# Side-chain replacements in a nanobody against a phosphoesterase

Target, a phosphoesterase from an Acidobacteriota bacterium: MLIGVLSDSHGRLEPLAEAAEVFSSRGVHTLIHCGDITTPEVVEALGNFEVHWVFGNCDWDEDPLRAAMSRHGHTCHGVRGELDVVGRRLGFTHGHRYELFQTMVTSGEYDVVFHGHTHIRRDEVEHGTRVICPGALHHAEPPGCLVLTVPELKAEWVDLVG

Starting nanobody, numbered sequentially along the chain: QVQLVESGGGLVQTGGSLRLSCAASGRTSSIIQMGWFRQAPGKEREFVSSIYWYTGRTFYANSVKGRFTISRDNAKNTVYLQMNSLKAEDTAVYYCAATPAVLLNPDLPEQYNYWGQGTQVTVSS

A model of the two together, with the target as the first chain:
């Protein structure tokens, strides 16, 4: 099963559409977005995917975002998201709430914890838990996203032209 | 709101060519994908072609592959449909459509949010 992971769209529709085209062309249908969505147009652009969202520090006006997510049957996880996919437990949060992030990483509850916020790709072990940041769609060199193969948990990075 | 206006339809002989245009106006910054559909009398609206606005990736119905070419001009907020080697079965009203979403199934008319009024294409012998 393939999962697309992206973050930090910040309302930028061009890199978002590019990422979504890559996901579509690879047969990715389920997405995790790690926050800093900013505008409901980002949600609309991903409306045909099965999307799991968390909020970031730039998502202070949540009502229009929640309305768009609900309209498309997406799942809003608030600040902490969890998925069980083919026996793998995936946690995700934006990462701006440091104590929450540390709680998730140290809990032993997850095979992988995804985060955003830093705009920097990451794949390392922290406190015995694998931690992955997909990078960002905005203010990143290059802008990018991730395709995860489950249950193998194989991560493939995707560079976007932007 | 986005408004779509088609032009370029008309009467053409079998084997001929036409170029359709669709100009978008209004809140065009939200457009992610545009396409062409057609409807012959007594038939359902069918997919012709689609294009991703930002990346330019194209899709075609099997019945038009190799004969029709979709393109876009982002500066003019316009998509074009170049129709070559026209056949009698291409006779229809051609509709421009647009959506603020990346489509997994671009051939489904219900996935498009904005529609033009249509332009008639008639192919005669």

Every structure and binding outcome here is a computed prediction, with no experimental measurement behind it.

## Mutant 1

Q: What does I32F do in the binder's CDR1?

A: Predicted binding is weaker. Phenylalanine touches the same target residues as isoleucine: Leu13, Ala17 and Ala45. However, binder Tyr54 trades target Leu13 for Ala17, and binder Ala101 leaves target Ala45, suggesting that the ring crowds its neighbors.

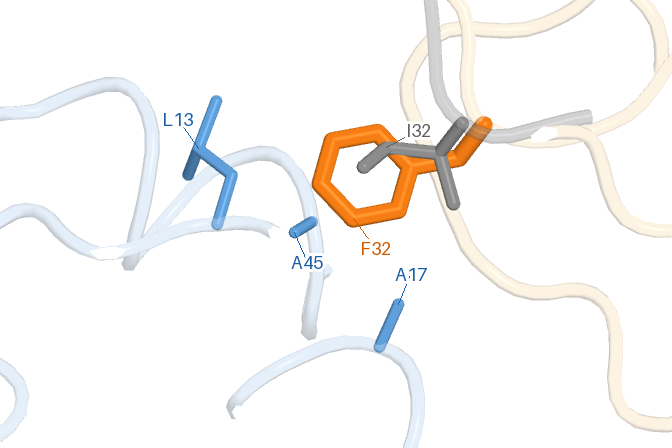
I32F beside target Leu13, Ala17 and Ala45, with the old side chain gray, the new one orange and target residues blue. Only one of the repeated predictions is pictured each time, with dashes for its possible hydrogen bonds; only those that persist from model to model count as bonds in the text.

## Mutant 2

Q: How does R57S, in CDR2, fare?

A: It is predicted to bind more tightly and becomes the working design. Arginine rests against target Glu21 without forming a salt bridge, whereas serine hydrogen-bonds to it. Binder Tyr54 also gains target Ala17. The short hydroxyl side chain may simply be better placed for this carboxylate.

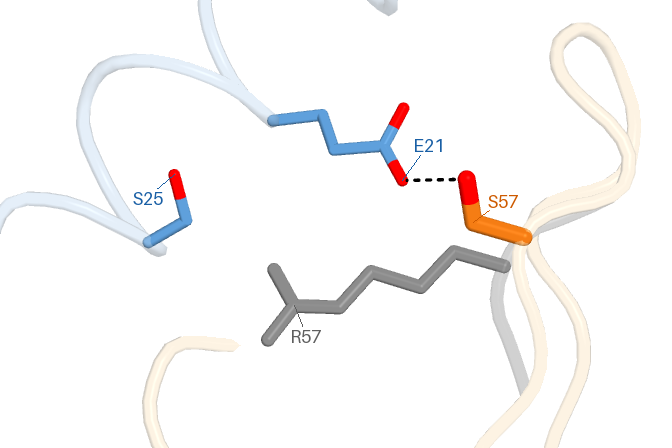
R57S with target Glu21 and Ser25.

## Mutant 3

Q: What follows from pairing Y52L and Y54R in CDR2?

A: Predicted affinity decreases. Leu52 still meets target Glu21, but Arg54 keeps only target Glu14 and Ala17, dropping Leu13. Binder Ile32 and Val102 also lose hydrophobic contacts. Removing the aromatic surfaces may loosen the packing, though neither replacement can be singled out.

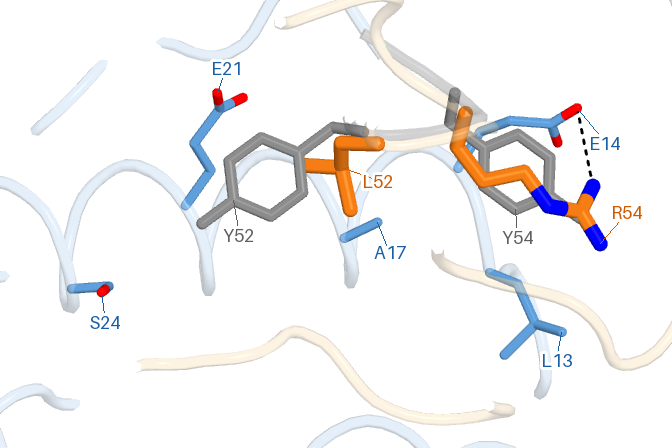
Y52L and Y54R with target Leu13, Glu14, Ala17 and Glu21.

## Mutant 4

Q: What if Y52N in CDR2 accompanies V102W in CDR3?

A: The pair is predicted to destabilize the complex greatly, and no reliable binding arrangement emerges. In the working design, Tyr52 lies against target Glu21, while Val102 nestles against target Ala20 and Phe49 and bonds backbone to backbone with Ala45. Tryptophan may be too bulky for that close approach, but its effect is not isolated.

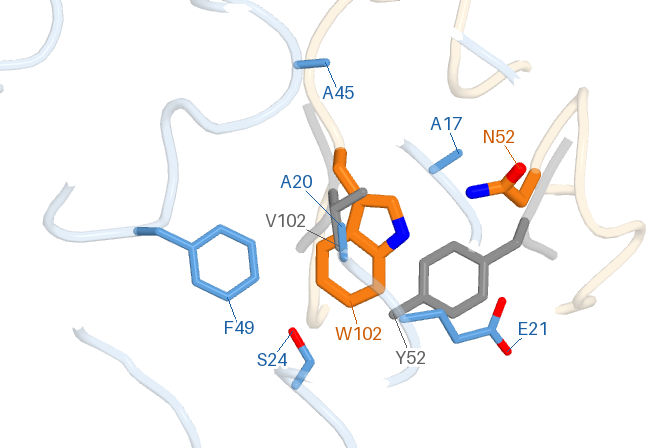
Y52N and V102W with target Ala20, Glu21, Ala45 and Phe49.

## Mutant 5

Q: How does the binder respond to R27I in CDR1 with S57W in CDR2?

A: Predicted binding is far weaker, and the mutant's placement is uncertain. Isoleucine cannot reproduce Arg27's salt bridge to target Glu41, and tryptophan lacks the hydroxyl that Ser57 offers target Glu21. Either loss could contribute.

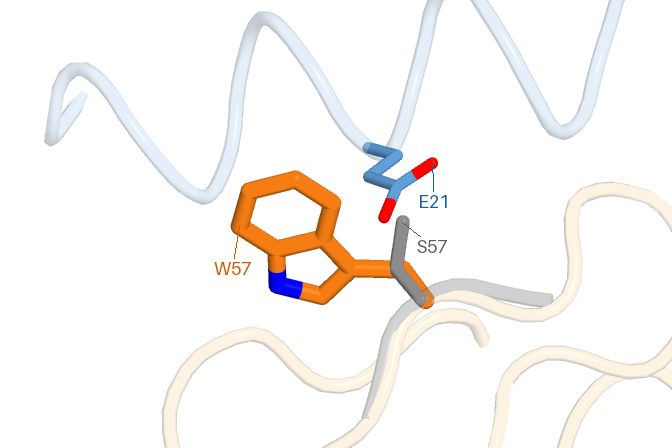
S57W near target Glu21, with the mutant superimposed on the working design's pose.

## Mutant 6

Q: What does Y54I do by itself?

A: Predicted affinity decreases sharply, leaving no trustworthy model of the new contacts. Binder Tyr54 spans Leu13, Glu14 and Ala17 on a target helix. A shorter, branched side chain probably cannot cover that surface as a flat ring does.

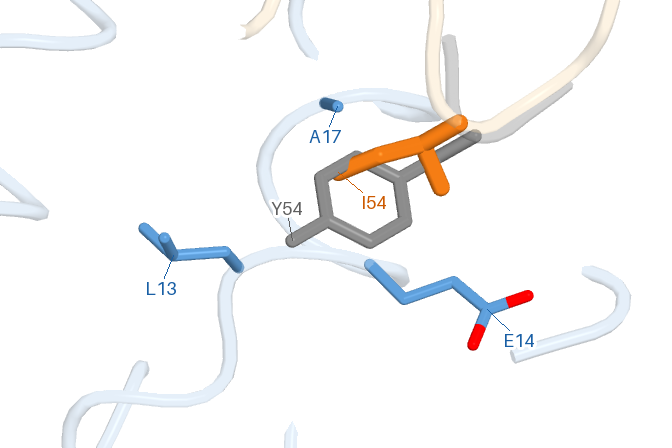
Y54I with target Leu13, Glu14 and Ala17.

## Mutant 7

Q: What happens when I32L is combined with Y52R?

A: The pair is predicted to stabilize the complex, and both replacements enter the working design. Arg52 keeps tyrosine's contact with target Glu21, adding a salt bridge to it and a hydrogen bond to Ser24. Leu32 retains target Ala45 but releases Ala17.

Binder Val102 picks up target Ala17 while losing Asn48 and Phe49, and binder Gln111 now hydrogen-bonds to that asparagine. Arginine's polar bonds plausibly help, although leucine may share the credit.

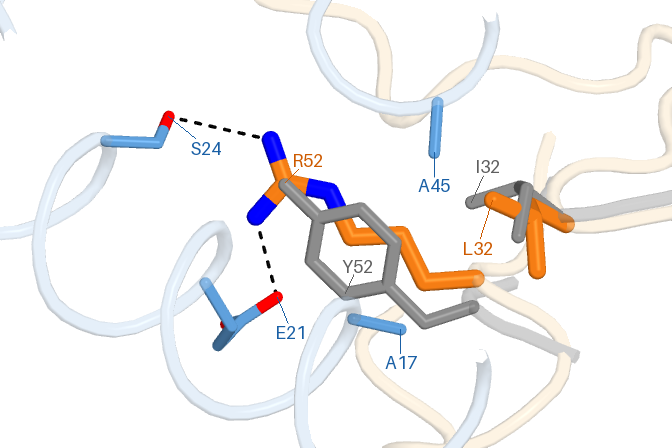
I32L and Y52R with target Ala17, Glu21, Ser24 and Ala45.

## Mutant 8

Q: What comes of R52S together with Y54G?

A: This mutant is predicted to bind much more weakly. Ser52 hydrogen-bonds to target Glu21, but the salt bridge and the bond to target Ser24 disappear. Gly54 has no lasting contact where tyrosine covered the helix. New contacts from binder Val102 apparently cannot compensate.

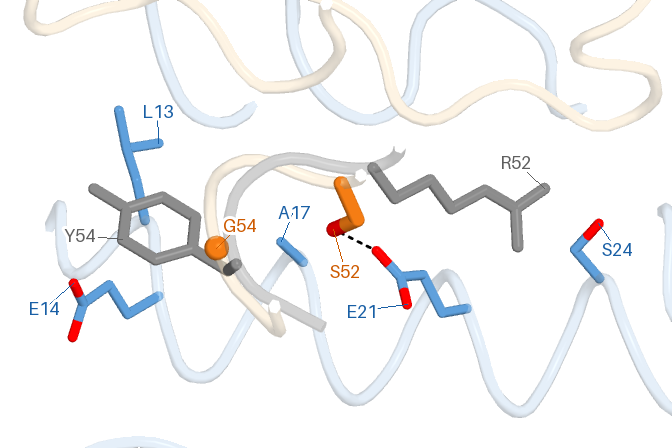
R52S and Y54G with target Leu13, Glu14, Ala17, Glu21 and Ser24.

## Mutant 9

Q: And Y54L with S57H, both in CDR2?

A: Predicted binding is weaker. His57 preserves the hydrogen bond to target Glu21 and also leans against it. Leu54 reaches only target Glu14, leaving Leu13 and Ala17, so reduced coverage of the helix is the likelier cause.

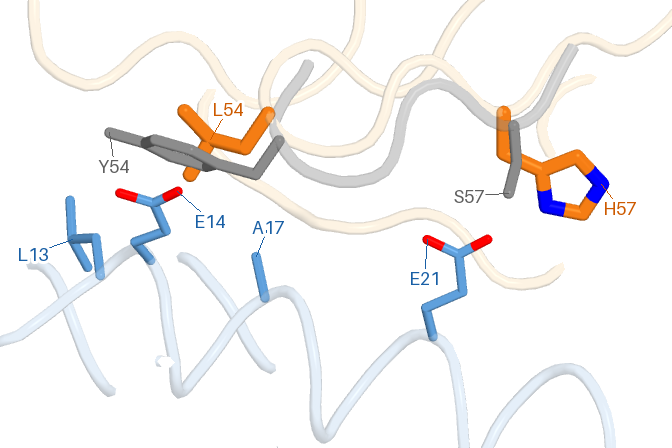
Y54L and S57H with target Leu13, Glu14, Ala17 and Glu21.

## Mutant 10

Q: What does exchanging one positive side chain for another, R52K, do?

A: Predicted affinity decreases steeply. Lysine touches target Glu21 but forms neither the salt bridge nor the hydrogen bond to target Ser24. Binder Ser57 also loses its bond to that glutamate, and binder Thr55 its packing there. Charge alone seems insufficient: arginine's broad guanidinium group may organize this whole polar cluster.

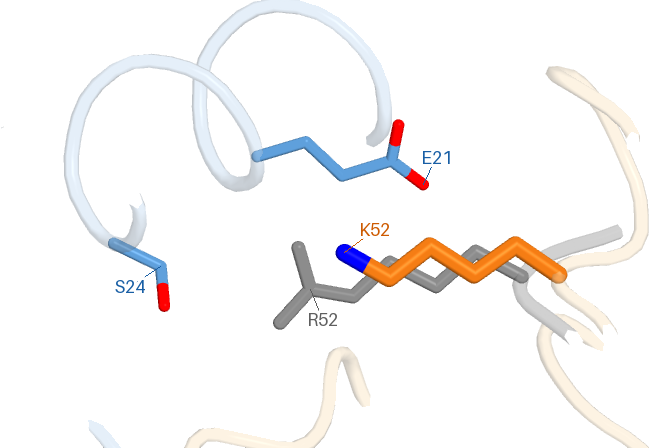
R52K with target Glu21 and Ser24.

## Mutant 11

Q: What about S30T in CDR1 with P100R in CDR3?

A: Predicted binding is stronger, and the working design takes both replacements. Ser30 only grazes target Leu13, whereas Thr30 settles against Leu13 and Glu41. Arg100, like proline before it, hardly reaches target Glu44 and Ala45. Threonine's extra methyl group offers a visible explanation, but an effect of arginine's charge or of removing proline remains possible.

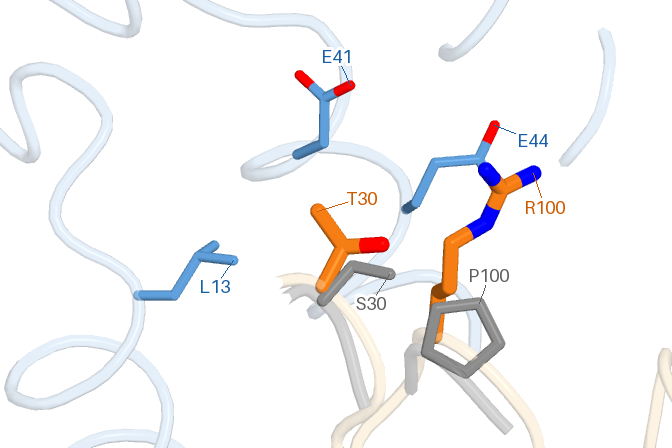
S30T and P100R with target Leu13, Glu41 and Glu44.

## Mutant 12

Q: How do T55R in CDR2 and V102I in CDR3 fare together?

A: They are predicted to destabilize the complex. Arg55 still lies against target Glu18 and Glu21 but lacks threonine's hydrogen bond to the latter. Ile102 keeps valine's contacts and extends to target Glu21. Binder Arg52 loses its salt bridge there, while binder Arg100 gains one to target Glu44, apparently a poor trade.

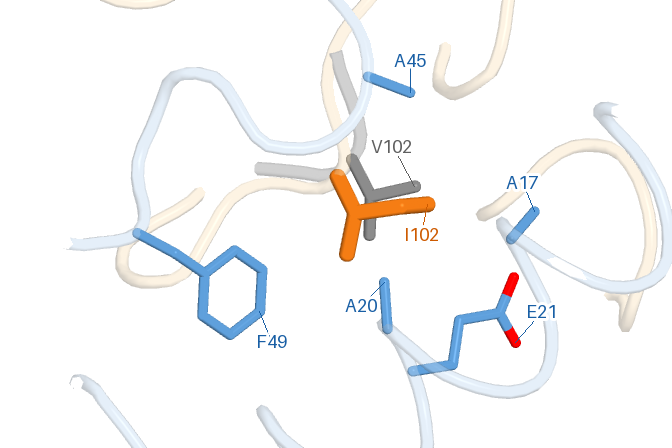
V102I with target Ala17, Ala20, Glu21 and Ala45.

## Mutant 13

Q: What if V102I comes instead with the adjacent A101L?

A: Predicted binding is far weaker. Binder position 101 shifts from target Ala45 to Gly47, while Ile102 keeps its backbone bond to target Ala45. Farther away, binder Thr30 loses its packing and binder Arg52 its bond to target Ser24. Enlarging both neighbors may tilt the nanobody.

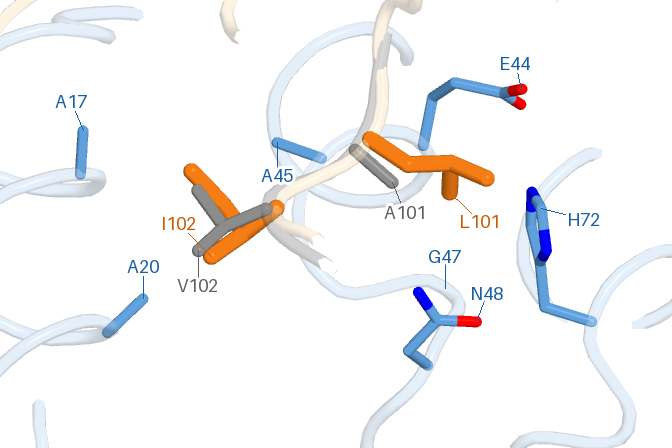
A101L and V102I with target Ala17, Ala20, Ala45, Gly47 and Asn48.

## Mutant 14

Q: What does V102I do alone?

A: Predicted affinity is about the same, and the working design keeps valine. Isoleucine preserves the packing with target Ala17 and Ala20 and the backbone bond to Ala45, although binder Ala101 slips off that residue. The two preceding losses therefore cannot be assigned to V102I alone.

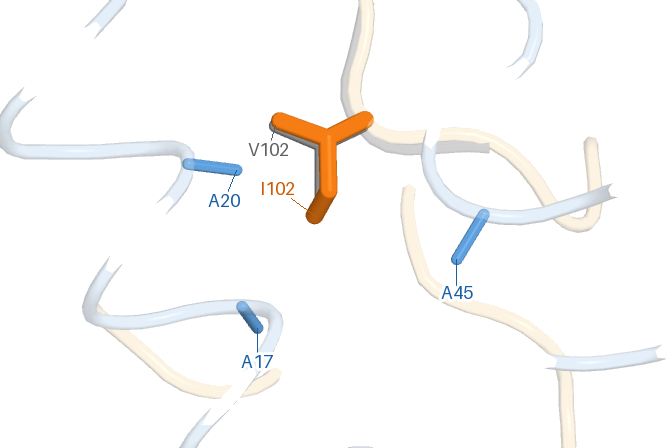
V102I with target Ala17, Ala20 and Ala45.

## Mutant 15

Q: What results from combining T55R and A101L?

A: Predicted binding is essentially unchanged, and neither replacement is kept. Arg55 retains only target Glu18, and Leu101 again moves to target Gly47. Binder Arg27, Arg52 and Tyr54 give up contacts, while binder Val102 regains target Asn48 and Phe49. The contacts do not readily explain the tie. Since each replacement fares worse alongside V102I, their effects appear to depend on context.

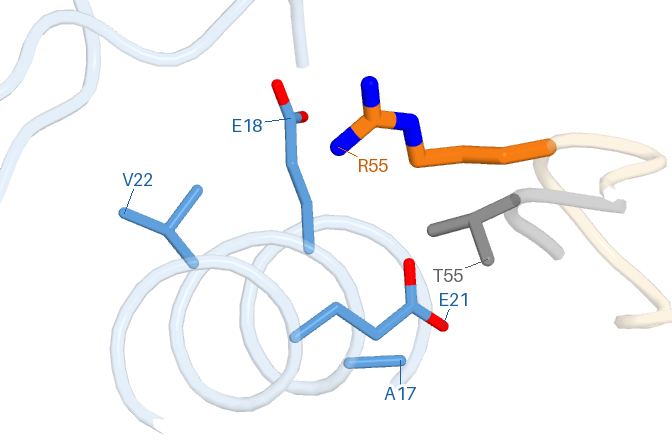
T55R with target Ala17, Glu18, Glu21 and Val22.

## Mutant 16

Q: What is the effect of L32I in CDR1 with N105D in CDR3?

A: The mutant is predicted to bind more weakly. Ile32 keeps target Ala45 and adds Leu13, which binder Thr30 loses. Asn105 only brushes target Asn48, and Asp105 makes no persistent contact, while binder Leu104 loses its backbone bond to target Asn48. Added negative charge may suit this acidic surface poorly, but the replacements are not separated.

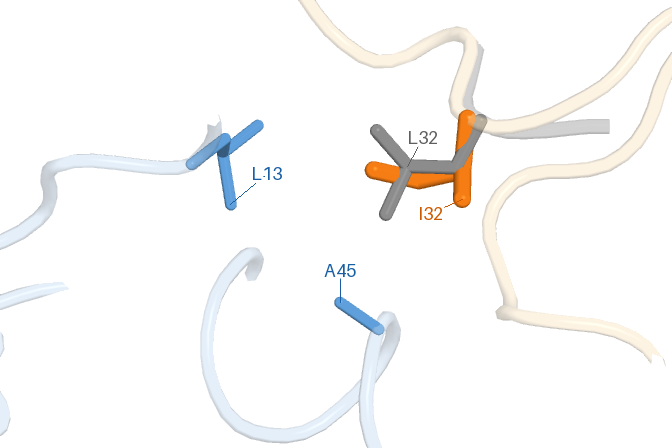
L32I with target Leu13 and Ala45.

## Mutant 17

Q: Where does Y54Q with R100K lead?

A: Predicted affinity decreases greatly, and the binder cannot be placed with confidence. Arg100 has only marginal contact with target Glu44 and Ala45, so losing the Tyr54 ring is the likelier cause, consistent with Y54I. Lysine may also contribute.

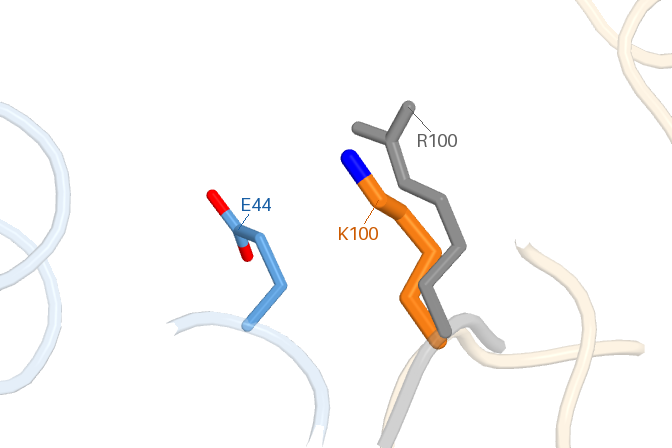
R100K near target Glu44, with the mutant superimposed on the working design's pose.

## The resulting design

The best design is mutant 11, carrying S30T, I32L, Y52R, R57S and P100R. It is predicted to bind far more tightly than the starting nanobody, with moderate confidence in the modelled interface.

Its sequence: QVQLVESGGGLVQTGGSLRLSCAASGRTSTILQMGWFRQAPGKEREFVSSIRWYTGSTFYANSVKGRFTISRDNAKNTVYLQMNSLKAEDTAVYYCAATRAVLLNPDLPEQYNYWGQGTQVTVSS

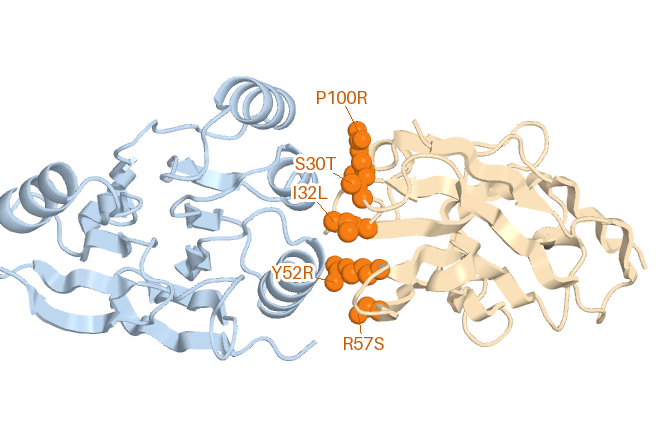
The final complex, with the target pale blue, the binder pale orange and side chains that differ from the start as orange spheres.

## What this target wants from a binder

The predictions favor a polar cluster around target Glu21: binder Arg52 for a salt bridge and a bond to target Ser24, supported by the small hydroxyl side chains of binder Thr55 and Ser57. They also favor tyrosine at binder position 54, lying across target Leu13, Glu14 and Ala17. Every mutant lacking it has weaker predicted binding.

In CDR3, the modelled interface uses compact hydrophobic residues: Ala101, and valine or isoleucine at 102, whose backbone bonds to target Ala45. Binder Leu104, never varied, covers the target's Asn48 and Phe49 loop. In CDR1, the favored design has Arg27 paired with target Glu41, Thr30 against target Leu13, and Leu32 on target Ala45.

The predictions argue against phenylalanine at binder position 32, lysine at 52, and enlarging 101 and 102 together. Although the site is acidic, they do not reward positive charge everywhere: arginine is favored at 52, where it forms specific bonds, but serine is preferred at 57.